The target is a fibronectin type-III domain-containing protein from Timema.

Target sequence: MLGLQVFTSSAGPERVQLIKPMLTVLGPEAVTVRWKSPPCAEQFLVCWGSWKDRGNHTCTSVTNTSHTATGLQPDTKYTFIVTALGSNGERSDPFVFAALMPRGETIVD

Starting binder: QYEIEIDVEPFIYFLFDGRITPGQASRQFKEFTKKQRRRFVRLFRRIAKEEGIKAKIRVRYEGDGVEADIKVKKPQ

In silico complex, binder last:
Amino acid sequence: MLGLQVFTSSAGPERVQLIKPMLTVLGPEAVTVRWKSPPCAEQFLVCWGSWKDRGNHTCTSVTNTSHTATGLQPDTKYTFIVTALGSNGERSDPFVFAALMPRGETIVD
Amino acid sequence: QYEIEIDVEPFIYFLFDGRITPGQASRQFKEFTKKQRRRFVRLFRRIAKEEGIKAKIRVRYEGDGVEADIKVKKPQ
């Protein structure tokens, strides 16, 4: 039991914060998303999907403040959602953003 | 490898799809830059019209603060 309570857990953690760079595109099919953890977050739910198919998101839980999404479609806009989870399962406000994945074509001279 | 800047447009789609609440949207709106806020309002109204969604946003500027009252009638 914590002898010091700095935060209330009834409201859940605060929303994750931006880190620059927020996205690092590794190629046309992969991107790394990064964020800054709020106080009292124990894990993060990271979801992503193409914005045209907004009902079908892939989600994973991580304890780190980054995640690499793979298997993405080139030349496709993806939406990302990061939600912090506290020890009692309370959810933060989600942080929602999008990126356009580059085309799979490389122009080489 | 390159950085991609945040776009507020997908946020509006998630709001209209019910994946985020109007309250959550209002709280994040306060943290947008001035440019992002203007773009958000324009796109909010345009997308609501295009998708046939009854939605309203009312932005109030008081001193140094900004408030957004967002209402979305369920699309379902």

Every structure and binding outcome here is predicted, not measured.

I'm deciding whether to order the I4Q mutant. Does it bind better or worse than the starting baseline?

Prediction: Far better, so it becomes the baseline. In the binder's first strand, I4 rests against target L23, V25 and A99. Glutamine keeps the V25 contact and hydrogen-bonds to target L100's backbone, while its own backbone pairs with L23. Binder I6 also gains a backbone bond to target P21, suggesting longer strand pairing.

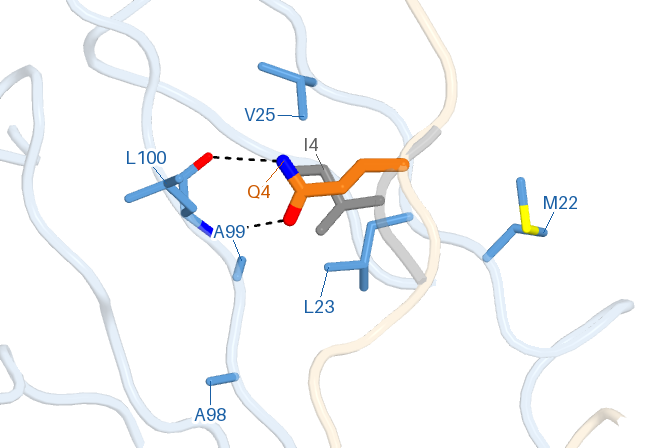
I4Q near target L23, V25 and L100, with the old side chain gray, the new orange and target residues blue. In every panel, a dashed line is a polar contact in that particular model; only those that persist from model to model count as bonds in the text.

Does the Q4V/Q24N mutant lose affinity?

Prediction: Yes, a great deal. In the baseline, Q4 hydrogen-bonds to target L23 and L100, and Q24, on the binder's second helix, to target D93. Valine's side chain cannot hydrogen-bond, but the mutant has no reliable placement, and neither mutation can be singled out.

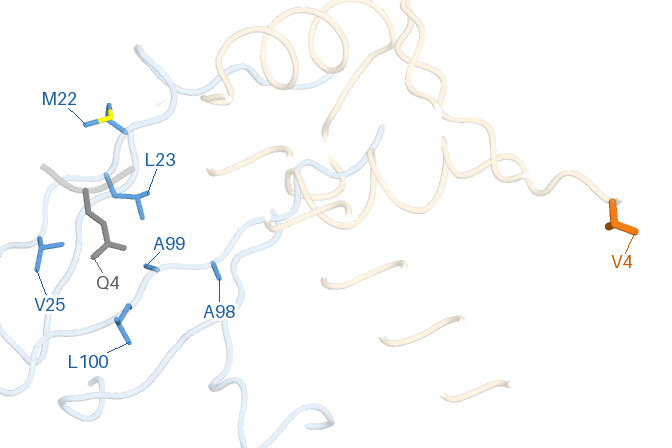
Q4V, overlaid on the baseline pose, near target L23, V25 and L100.

What affinity change is expected for E9D/F14L?

Prediction: A decrease. On the binder's first helix, D9 keeps the salt bridge to target K77 but loses target W51. F14 covers target T79, I81 and V96, whereas leucine reaches only V96. Both replacements may be too short.

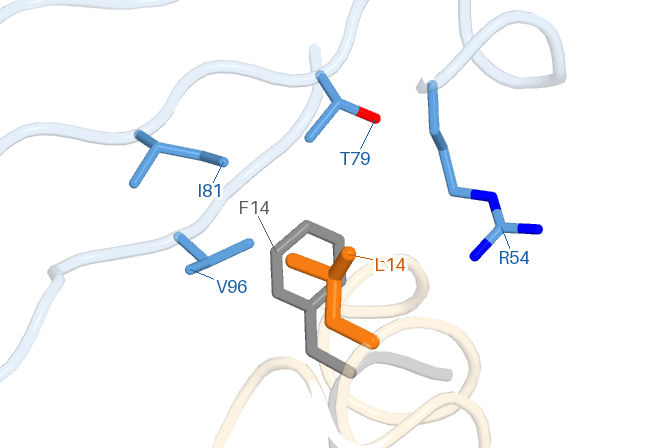
F14L beside target T79, I81 and V96.

I'm tempted to drop F14Y/Q24L from the panel. Would I miss a better binder?

Prediction: No, binding declines. Tyrosine gains a hydrogen bond to target H57 but loses target T79. Leucine lies against target D93 and P94 without glutamine's hydrogen bond, probably a poor trade beside a charged group.

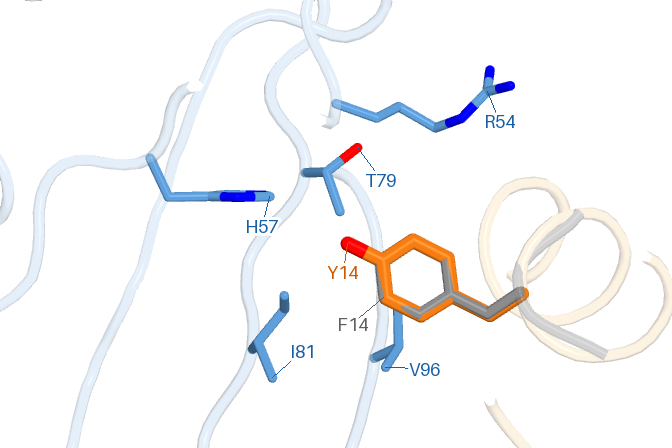
F14Y among target H57, T79, I81 and V96.

Is Y2R/E9R deleterious to binding?

Prediction: Yes, severely. The baseline's Y2, in the first strand, lies against target V25 and P102, while E9 pairs with target K77. The arginines could disrupt nonpolar packing and repel that lysine, though the mutant's pose is too uncertain to tell.

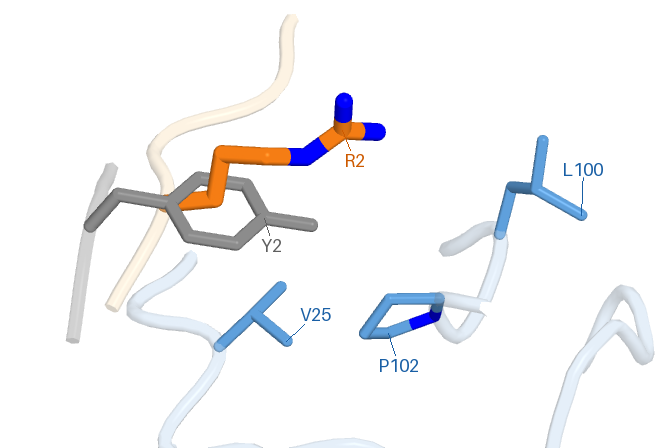
Y2R near target V25, L100 and P102.

Rank D7E/F11H against the baseline: which binds more strongly?

Prediction: The baseline, by far. Its loop residue D7 bonds with target K77 and A98, and F11, on the first helix, touches target V96. No dependable complex emerges for the mutant; a longer acid or a more polar ring might fit poorly.

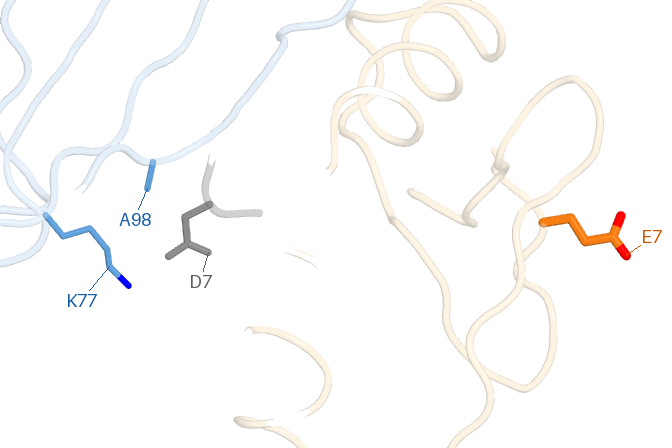
D7E, overlaid on the baseline pose, beside target K77 and A98.

I'm considering ordering Q24E. Does it bind better or worse than the baseline?

Prediction: Worse. Glutamine hydrogen-bonds to target D93, whereas glutamate puts a negative charge beside that acid. Repulsion is a plausible cost in this baseline, and contacts with target R15 and Q17 are also lost elsewhere.

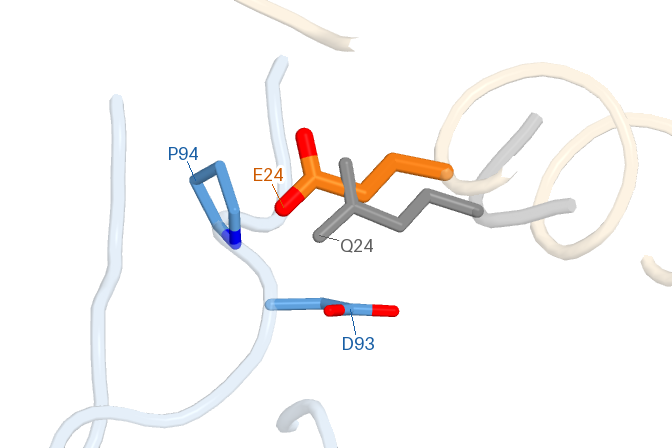
Q24E next to target D93 and P94.

Does Q1E/P10E lose affinity for the target?

Prediction: Yes, heavily. Binder residue 1 leaves target T24 and L26 for M22 and R34. P10, on the first helix, nestles among target W51, T79, V96, F97 and A98; glutamate trades most of that for salt bridges to target R54 and K77. The binder shifts and loses backbone pairing at Y2 and Q4, which the new charges apparently cannot offset.

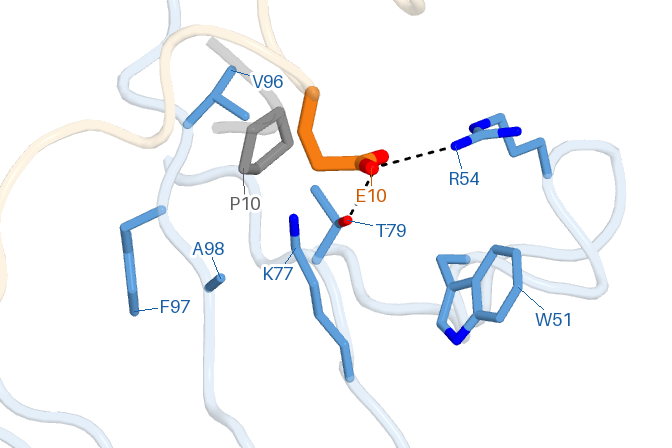
P10E among target W51, R54, K77 and T79.

What is the expected affinity change for Q1W?

Prediction: A decrease. Both side chains touch target T24 and L26, so local contacts do not explain it. Farther away, binder R27 loses a backbone hydrogen bond with target R15.

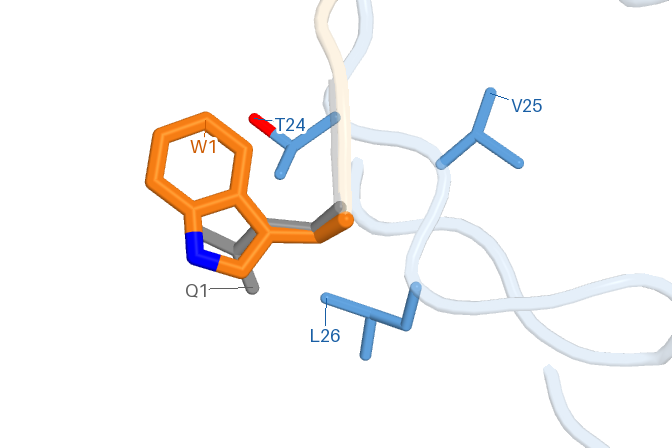
Q1W beside target T24, V25 and L26.

If I drop Y2K/I6Q from the panel, do I miss a better binder?

Prediction: No, binding falls sharply, and the mutant cannot be placed reliably. The baseline's loop residue I6 sits among target L18, P21, L23, F95 and F97, and Y2 against target V25 and P102. Polar replacements probably suit these hydrophobic surfaces poorly.

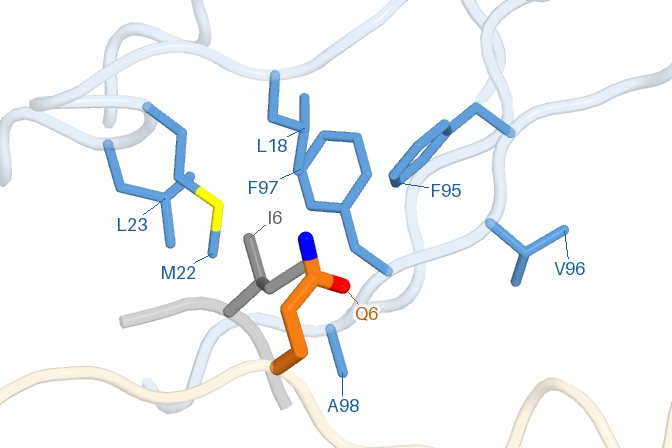
I6Q among target L18, L23, F95 and F97.

Is F14L alone deleterious?

Prediction: Yes. Leucine retains target I81 and V96 but misses T79, and binder P10 loses its V96 contact. The broader aromatic ring seems to cover these strands better.

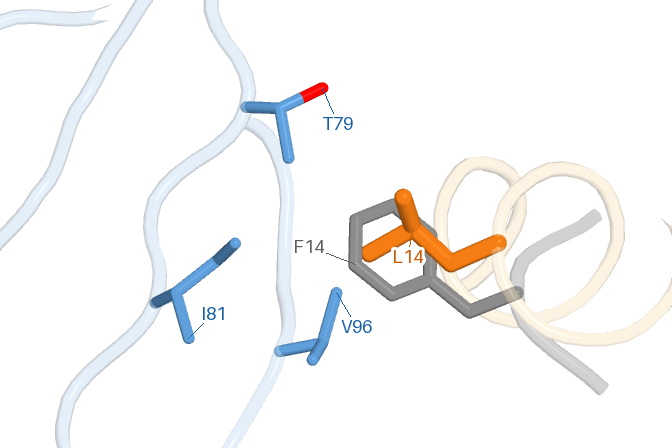
F14L near target T79, I81 and V96.

Rank E5K/Q24R against the baseline: which is stronger?

Prediction: The baseline, by a wide margin. Its E5 touches target M22, and Q24 bonds to target D93. Arginine might seem a natural partner for that acid, but without a trustworthy mutant pose the loss remains unexplained.

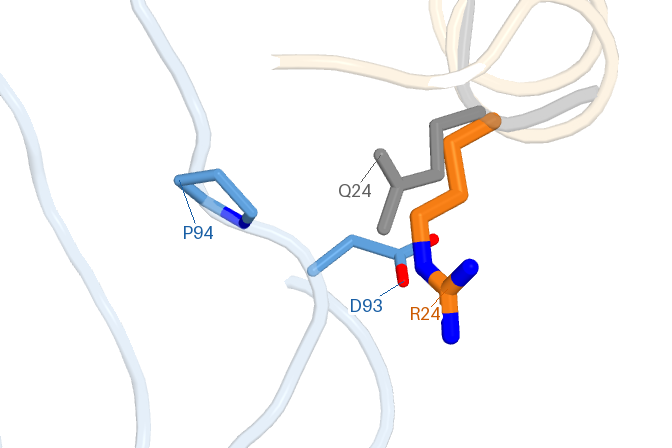
Q24R, overlaid on the baseline pose, near target D93 and P94.

I'm weighing an order for I20H/R27Y. Does it bind better or worse?

Prediction: Neither; it is about the same, and the baseline stays. Loop residue I20 contacts target P94 and V96, whereas histidine only grazes D93. On the second helix, R27Y gives up a salt bridge to target D93, removes a like charge near target R15 and rests on R15 and F95. The binder shifts, with gains and losses apparently balancing.

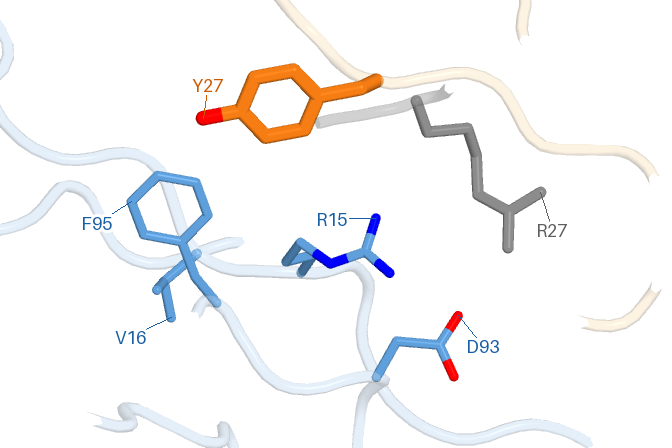
R27Y among target R15, D93 and F95.

Does the F11L/E31Q mutant lose affinity?

Prediction: No, it gains greatly and becomes the baseline. Leucine touches target V96 just as phenylalanine does. On the second helix, residue 31 exchanges its contacts with target Q17 for a hydrogen bond to target V16's backbone. An amide can donate such a bond where a carboxylate cannot, but neither mutation is tested alone.

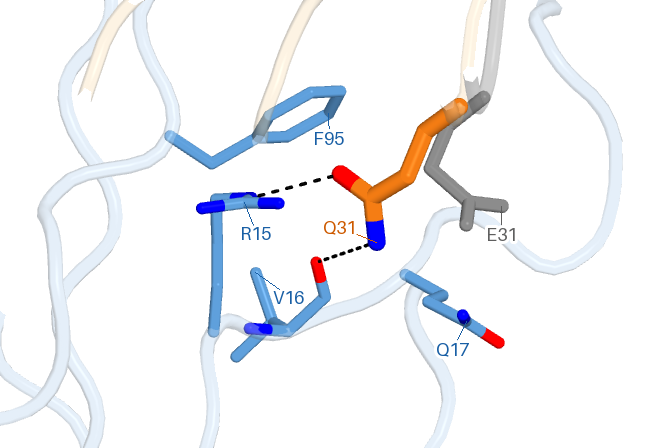
E31Q near target R15, V16, Q17 and F95.

What affinity change is expected for F14Y/Q24E?

Prediction: None to speak of, so neither is kept. Tyrosine retains phenylalanine's contacts, reaches target R54 and hydrogen-bonds to target H57. This may offset replacing Q24's bond to target D93 with a like charge.

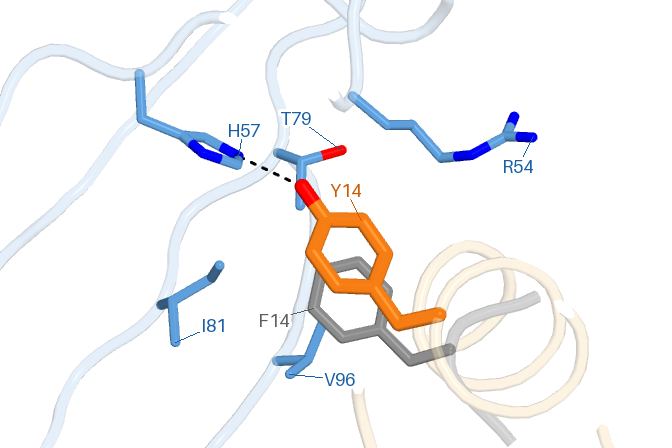
F14Y beside target R54, H57, T79, I81 and V96.

I'm tempted to leave out D17E/I20V. Would that mean missing a better binder?

Prediction: Yes; it binds better and becomes the baseline. On the first helix, D17 has no steady partner, while the longer glutamate forms a salt bridge with target R54. I20 brushes target P94, and valine brushes both P94 and V96. Glutamate's extra reach may help, though the two effects are not separated.

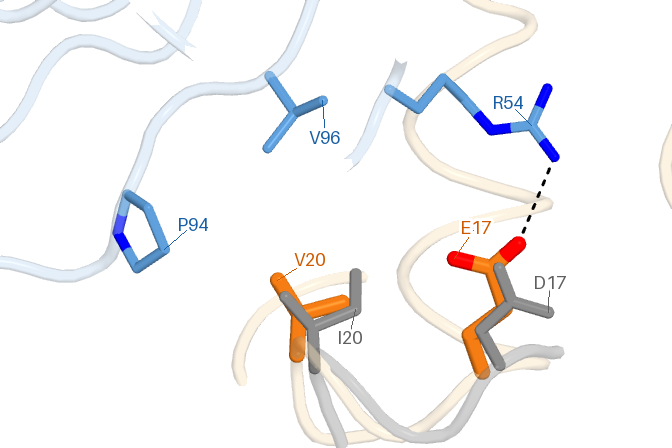
D17E and I20V near target R54, P94 and V96.

The best design overall carries I4Q, F11L, D17E, I20V and E31Q. It is predicted to bind far better than the start, with a confidently modelled interface.

Final binder: QYEQEIDVEPLIYFLFEGRVTPGQASRQFKQFTKKQRRRFVRLFRRIAKEEGIKAKIRVRYEGDGVEADIKVKKPQ

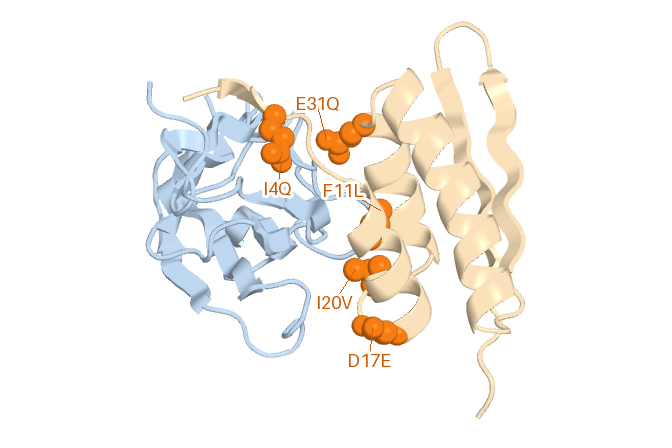
The final complex, with the target pale blue, the binder pale orange and side chains that differ from the start as orange spheres.

The predictions favor a binder whose Y2 and Q4 pair backbones with target V25 and L23, with glutamine also bonding to target L100. They favor a nonpolar center: I6 against target F95 and F97, P10 against target W51 and A98, L11 on target V96, and an aromatic ring at position 14 across target T79, I81 and V96.

Around that center, they favor acids at binder positions 7 and 9 for target K77, and at 17 for target R54. Glutamine suits position 24, beside target D93, and position 31, where it ends up bonding to the backbone of target L18 and I19.

The predictions argue against tryptophan at binder position 1, leucine at 14 and an uncompensated acid at 24. Charged or polar replacements at 2, 6, 10 and 11 also look risky, although that evidence comes only from paired mutations.